Fitting a minibinder to the acidic face of a DUF4259 protein

An exposed phenylalanine sits on a helix lined with aspartates and glutamates, an oily spot on a strongly acidic surface. It belongs to our target, a DUF4259 domain-containing protein from Xanthocytophaga.

The target sequence is: MGSWGIKALESDEGLDILDFFTEYTESHSDIHLGELIDFYIAEGFLPADTTDIDYLYDKTAIALAELFTDYQQYPELEFGEEKLNITSFTGTQEAILYLIRFLEDILNEKPDEDGIREYAELYREVKGWKEHMQELLARLNAAIP

The starting design, an 83-residue minibinder with four helices, is: GLSRREKYRRQAEKLIRKLGDEVPRYLPKARRYVREVERYRREHPGASPRERADRYRAIRRRLFGDVPVAEIIHLARLLELLQ

The two are predicted to dock like this:
């Protein structure tokens, strides 16, 4: 079970998520965040209902926030040394708020039916993780059109 | 609270209930996927993130084609941790 940093993308599951993103860009060079979210729901990386809480869903939501906000800061994403085929990566207020609310629930440890938010329990003591989450939220808020 | 092992067990049980008939249909292949990924990681400790992602994709496509299996693979990972 490999993780080598505090970013969701710095993990084995994060590499799966990034691989699906890379394939998505091969057929969608103008990326709309809401449609991308729907894609990950269809692939089983995100829940149809956000009251359905799971470690994988939390990681995916954070990974999408990382990708989207990285693009807003510098409109060029890479995997390895290969530049991804992205002409634009935009989001409606609704799509950006979806990620904001998701990340707020993780950071605030909104519990599942057993009183647990597994992702937060694993990372809350990891140096820099809370700061990373707060930075992602700040960048998402700044990106609301 | 719950031990980490107990948390993994409860999450696995939740996924089994959610996924229903997809579990017996795909779980054997998902366990194979997890073990092949672990073997690759062990045999190629210096592999870059891109090399790892490319290999994981190749394994996934061979075992599942385009079937959406992220949740079944996650279940297989949880079951591997419980062993």
């Amino acid at each position: 079970m490999g993780s080598w940093g505090i970013k969701a993308l710095e993990s084995d599951e994060g590499l799966d998520i990034l691989d699906f993103f890379t394939e998505y860009t091969e057929s969608h060079s103008d990326i709309h965040l809401g449609e991308l979210i729907d894609f990950y729901i269809a692939e089983g990386f995100l829940p149809a209902d956000t009251t359905d809480i799971d470690y994988l869903y939390d990681k995916t939501a954070i990974a999408l926030a990382e990708l989207f906000t990285d693009y807003q800061q510098y409109p060029e994403l890479e995997f390895g040394e290969e530049k991804l085929n992205i002409t634009s990566f935009t989001g409606t207020q609704e799509a950006i708020l979806y990620l904001i609310r998701f990340l707020e629930d993780i950071l605030n440890e909104k519990p599942d039916e057993d009183g647990i938010r597994e992702y937060a329990e694993l990372y809350r003591e990891v140096k820099g993780w809370k700061e990373h989450m707060q930075e992602l939220l700040a960048r998402l808020n700044a990106a609301i059109p | 609270g719950l031990s980490r092992r107990e948390k993994y067990r409860r999450q696995a049980e939740k996924l089994i209930r959610k996924l229903g008939d997809e579990v017996p249909r795909y779980l054997p292949k998902a366990r194979r996927y997890v073990r092949e990924v672990e073997r690759y990681r062990r045999e190629h400790p210096g592999a870059s993130p891109r090399e790892r992602a490319d290999r994981y994709r190749a394994i996934r496509r061979r075992l599942f084609g385009d079937v959406p299996v992220a949740e079944i693979i996650h279940l297989a990972r949880l079951l591997e941790l419980l062993q």

All structures and effects on binding here are computed predictions, not measurements. Each trial mutates the best binder so far, the current lead, and is compared with it.

Is the R57K variant predicted to bind the target more strongly? Yes, it appears to, and it becomes the current lead. On binder helix 3, Arg57 forms a salt bridge with target Asp19. Lysine keeps the positive charge and still rests against Asp19, but pairs with target Glu23. Binder Lys7 also changes acidic partners, so the gain may not be purely local.

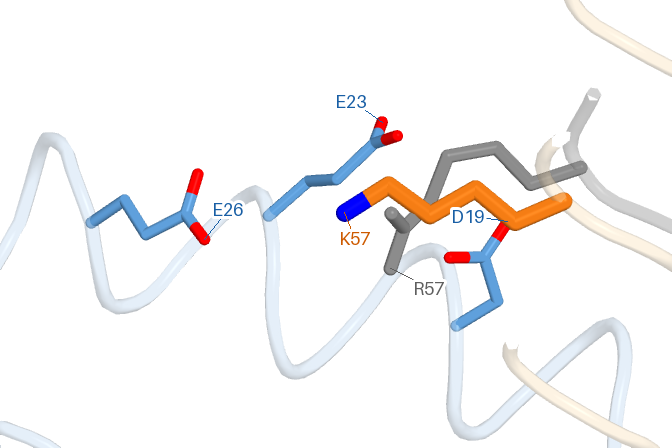
R57K near target Asp19, Glu23 and Glu26, with the old side chain gray, the new one orange and target residues blue. Only one of the repeated predictions is pictured each time, with dashes for its possible hydrogen bonds; the text follows the consensus of the predictions, so the two can differ.

Does Y56F leave the target bound more firmly than the current lead does? No, far less firmly, by prediction. Tyr56, on binder helix 3, hydrogen-bonds to target Asp12 and lies against Leu15. Phenylalanine lacks the hydroxyl and keeps no lasting contact, and binder Lys7 loses its salt bridges. This version of the binder seems to rely on that polar link.

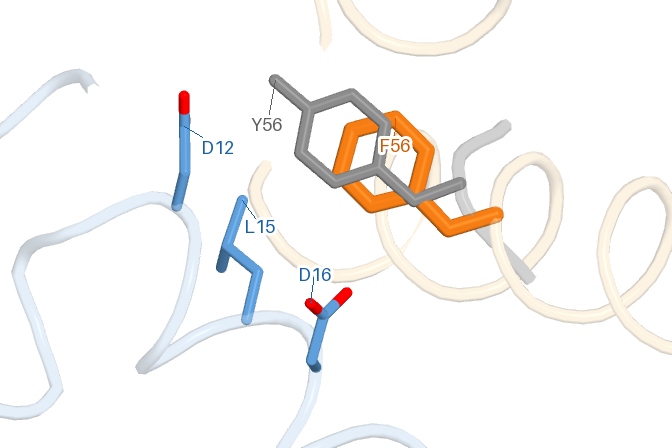
Y56F beside target Asp12, Leu15 and Asp16.

Would you keep the R52V+Y56F variant or drop it? Drop it; predicted binding suffers badly. Val52 touches target Leu15 from binder helix 3, as the arginine does. Phe56 reaches Leu15 too, but the hydrogen bond to Asp12 is still missing, and nonpolar contact apparently cannot replace it here.

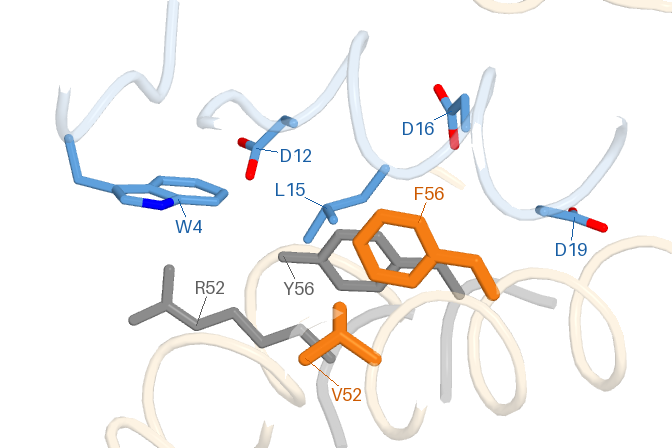
R52V+Y56F with target Trp4, Asp12, Leu15, Asp16 and Asp19.

What is your call on R60K: keep, cut, or indifferent? Cut; modelled binding worsens sharply. Arg60, on binder helix 3, bridges target Asp19 and Glu23 while leaning on Phe20, the exposed phenylalanine. The lysine variant cannot be placed reliably on the target. Since charge is conserved, arginine's reach and broad, flat tip probably matter.

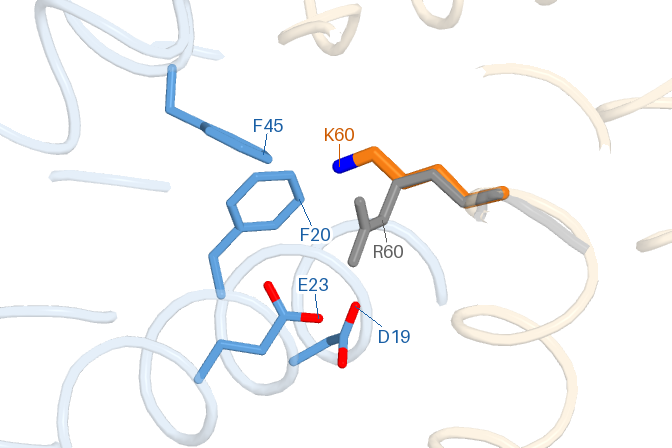
R60K overlaid on the earlier pose, near target Asp19, Phe20, Glu23 and Phe45.

Judge the K18S+R77V variant: does binding drop? Yes, it is predicted to drop steeply. Lys18, on binder helix 1, pairs with target Asp52 and hydrogen-bonds to Tyr57, while Arg77, on binder helix 4, pairs with target Asp16. With short, neutral replacements the binder sits differently, Ser18 idle and Val77 against target Trp4. Either mutation could be responsible.

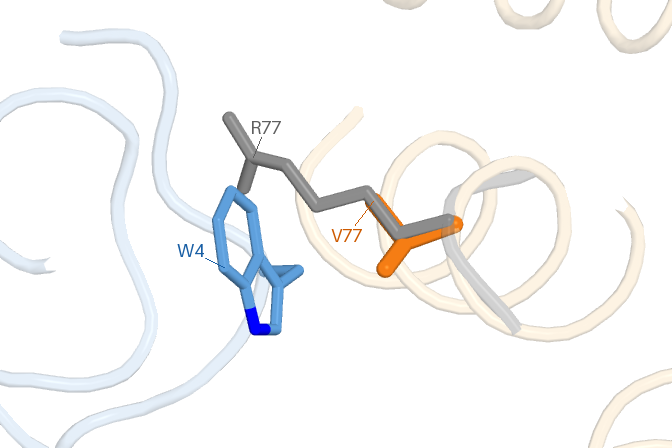
R77V near target Trp4, with the earlier binder overlaid on the variant's pose.

Is R10K+R60I predicted to bind more strongly? No, it appears to bind much more weakly. Arg10, on binder helix 1, pairs with target Asp114 in the current lead, but the variant has no dependable placement. Isoleucine cannot make binder Arg60's salt bridges, a likely cause, although R10K may contribute.

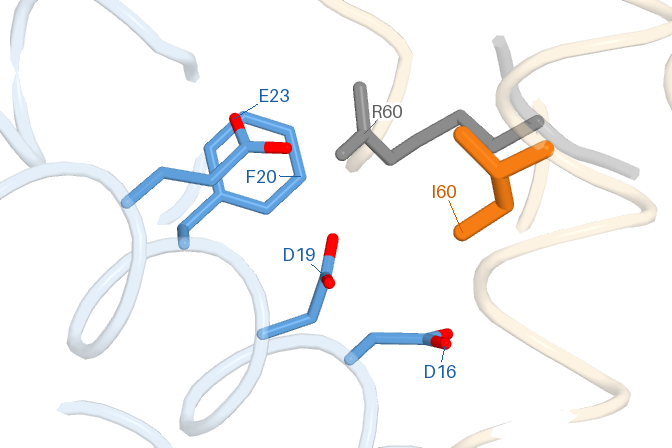
R60I with target Asp16, Asp19, Phe20 and Glu23.

Do you think R41Y+H74Q holds the target more firmly? No, the predicted hold is far weaker. Arg41, on binder helix 2, pairs with target Asp12, and His74, on binder helix 4, hydrogen-bonds to target Asp54 and touches Leu56. Losing a positive charge may hurt on this surface, but the variant's position is too uncertain to show what either replacement does.

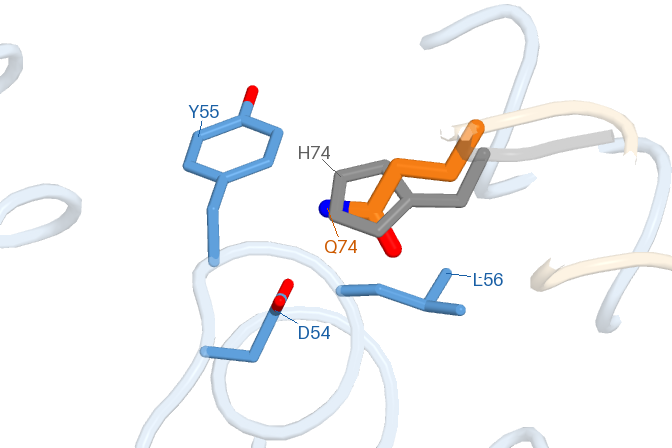
H74Q overlaid on the earlier pose, beside target Asp54, Tyr55 and Leu56.

Would you keep Q11E+E71H or drop it? Keep it; computed binding improves, and both mutations carry forward. On binder helix 1, Gln11 only grazes target Asp54, whereas Glu11 lies against Ile116 and Glu118, uncomfortably near the negative charges of Glu118 and Asp112. On binder helix 4, His71 gives up the glutamate's contacts with target Gly44 and Tyr57.

These local changes hardly explain the gain. The binder does shift, however, and its Lys14 and Arg60 acquire salt bridges to target Asp112 and Asp16, respectively.

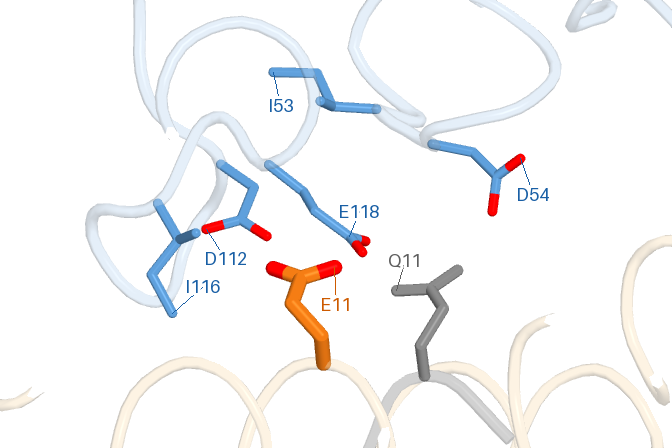
Q11E among target Ile53, Asp54, Asp112, Ile116 and Glu118.

Give me a call on A76L+E80K: keep, cut, or indifferent? Cut; predicted binding worsens. On binder helix 4, Glu80 hydrogen-bonds to the backbone of target Met1, and Lys80 loses that link. Leu76, replacing an uninvolved alanine, merely brushes Met1. Extra positive charge seems of little use without a partner in reach.

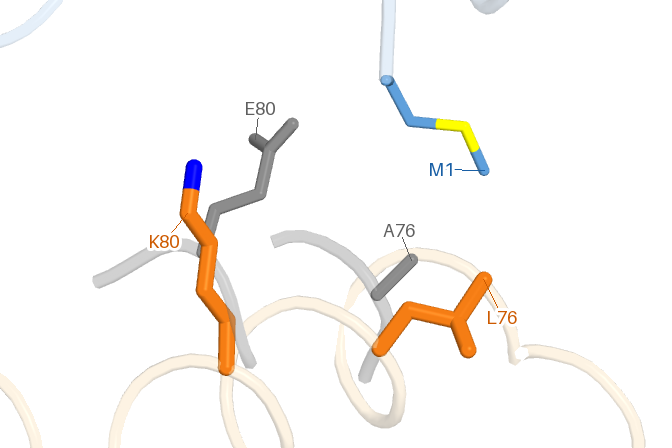
A76L+E80K near target Met1.

Judge V69M: does binding drop? No, it holds steady in the prediction, and the current lead stays. Val69, in a binder loop, already touches target Phe20 and Phe45. The longer methionine keeps those nonpolar contacts and extends to Asp16, to no evident benefit.

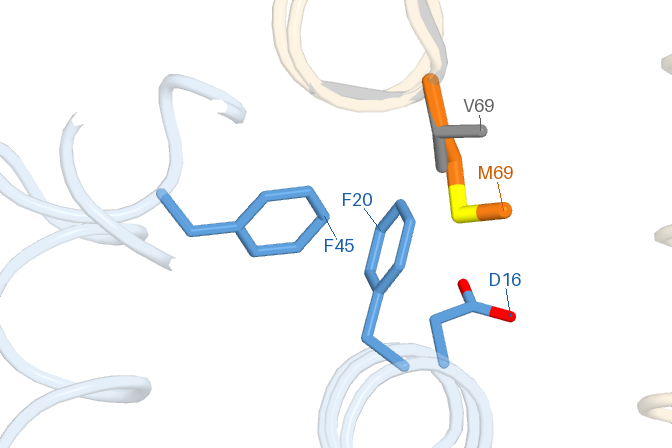
V69M with target Asp16, Phe20 and Phe45.

Is A53I+Y56R predicted to bind more strongly? Yes, it appears to, and it becomes the current lead. On binder helix 3, Ala53 touches only target Phe79, while the larger isoleucine also reaches Leu18 and Asp19. Binder Arg56 hydrogen-bonds to the backbone of target Asp12 and forms salt bridges with Asp12 and Asp16, which tyrosine cannot do. Both look useful, but the binder also shifts, and neither can take sole credit.

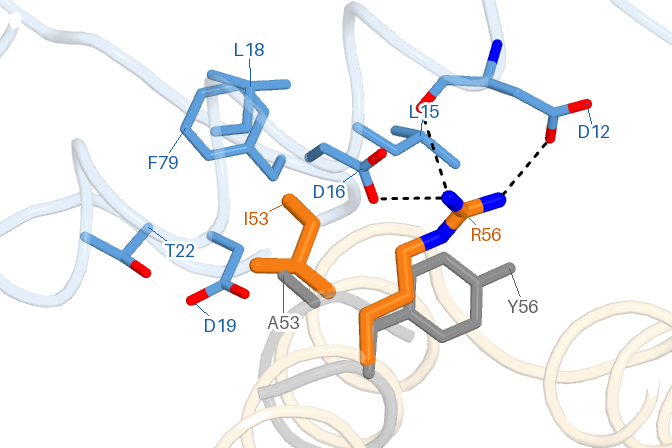
A53I+Y56R near target Asp12, Asp16, Leu18, Asp19 and Phe79, with the earlier binder overlaid on the variant's pose.

Does R56P leave the target bound more firmly? No, about as firmly, by prediction, so Arg56 stays. Proline loses the arginine's contacts with target Asp12, Leu15 and Asp16, and it usually strains a helix. The binder shifts and its Lys7 pairs with target Glu121, but the contacts do not fully explain the tolerance. Position 56 may matter less in this design than in the one that suffers from Y56F.

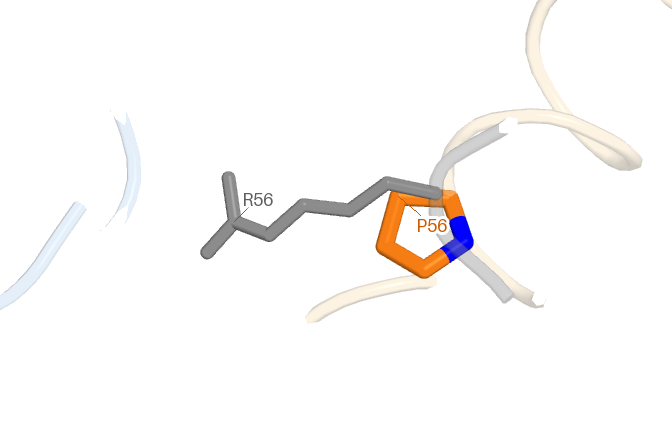
R56P, with the earlier binder overlaid on the variant's pose and no target residue close enough to draw.

Would you keep R60W+H71Y or drop it? Drop it; expected binding suffers greatly. In the current lead, binder His71 now hydrogen-bonds to target Asp54 and the Gly44 backbone, nestling against Leu56 and Tyr57. Tyrosine may be too large there, and tryptophan removes binder Arg60's charge. The variant has no trustworthy placement, so both explanations remain guesses.

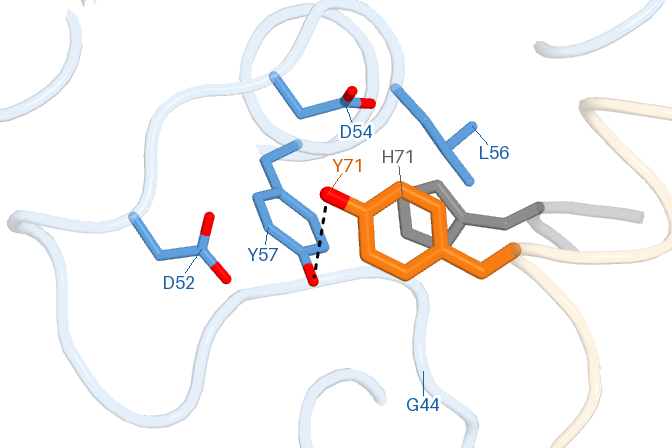
H71Y among target Gly44, Asp52, Asp54, Leu56 and Tyr57.

What is your call on R10N+E11R: keep, cut, or indifferent? Cut; modelled binding is far worse. On binder helix 1, Arg11 keeps the glutamate's contact with target Tyr55 and adds a salt bridge to Glu118. Binder Asn10, however, loses the arginine's hold on target Ile116 and Glu121, and other contacts along the binder helix fall away. Those losses plausibly outweigh the new pairing.

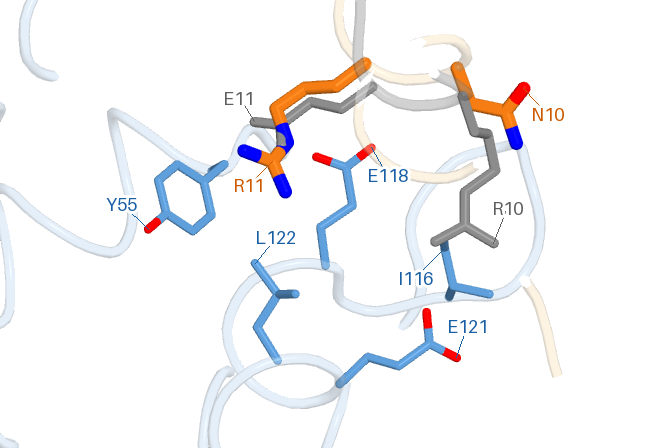
R10N+E11R with target Tyr55, Ile116, Glu118, Glu121 and Leu122.

Judge H71E+H74R: does binding drop? Yes, it is predicted to drop sharply. Both mutations lie on binder helix 4, where His71 hydrogen-bonds to target Asp54 and His74 now hydrogen-bonds to target Glu13. No convincing arrangement emerges for the variant. A glutamate near Asp54 could be repelled, but this trial alone cannot separate the mutations.

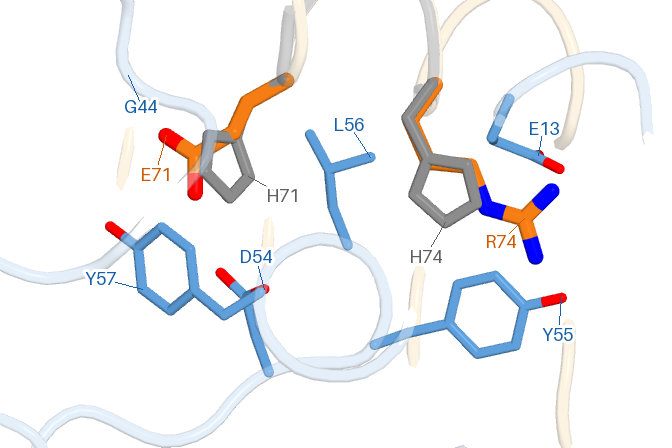
H71E+H74R overlaid on the earlier pose, near target Glu13, Gly44, Asp54, Tyr55, Leu56 and Tyr57.

Is H74R alone predicted to bind more strongly? Yes, it appears to, and it is carried forward. Binder Arg74 keeps the contact with target Tyr55 and replaces the hydrogen bond to Glu13 with a salt bridge, a likely source of the gain. This points to H71E as the damaging part of the previous pair, even though earlier designs accommodate glutamate there in a somewhat different pose.

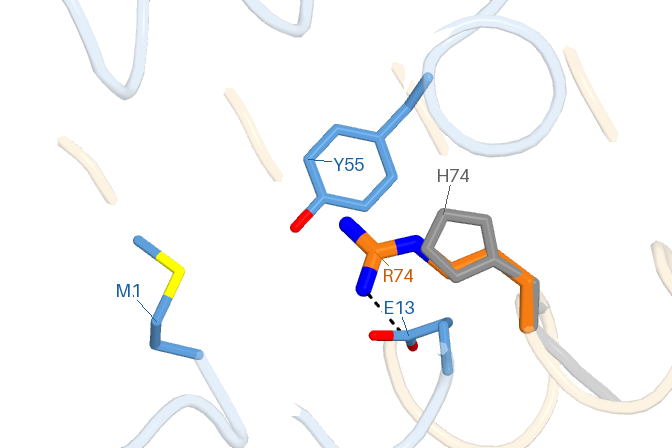
H74R beside target Met1, Glu13 and Tyr55.

The best design overall carries Q11E+A53I+Y56R+R57K+E71H+H74R and is predicted to bind far better than the start, with a confidently modelled interface.

Its sequence is: GLSRREKYRREAEKLIRKLGDEVPRYLPKARRYVREVERYRREHPGASPRERIDRRKAIRRRLFGDVPVAHIIRLARLLELLQ

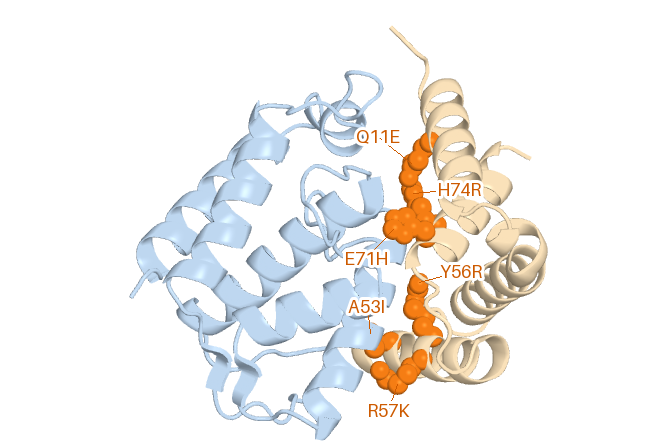
The whole final complex, with the target pale blue, the binder pale orange and side chains that differ from the start as orange spheres.

Against this target, the predictions favor long, positive side chains that reach an acid while resting on a nonpolar neighbor. Binder Arg60 is the clearest case, spanning target Asp19 and Glu23 beside Phe20, and every variant that replaces it fares far worse. Arginine is also favored at binder position 74, facing target Glu13, and lysine at binder position 57. Binder Arg10, Lys18 and Arg77 look worth preserving, as do Ile53 against target Phe79 and binder His71 beside target Asp54, though that evidence comes from paired mutations.

The predictions disfavor trading those charged side chains for short neutral ones, returning an acid to binder position 71 once it faces target Asp54, and treating lysine and arginine as interchangeable. Binder position 69 accepts valine or methionine, while the need for a polar side chain at 56 depends on the surrounding design. Positive charge appears to help where its length and shape fit a particular acidic partner.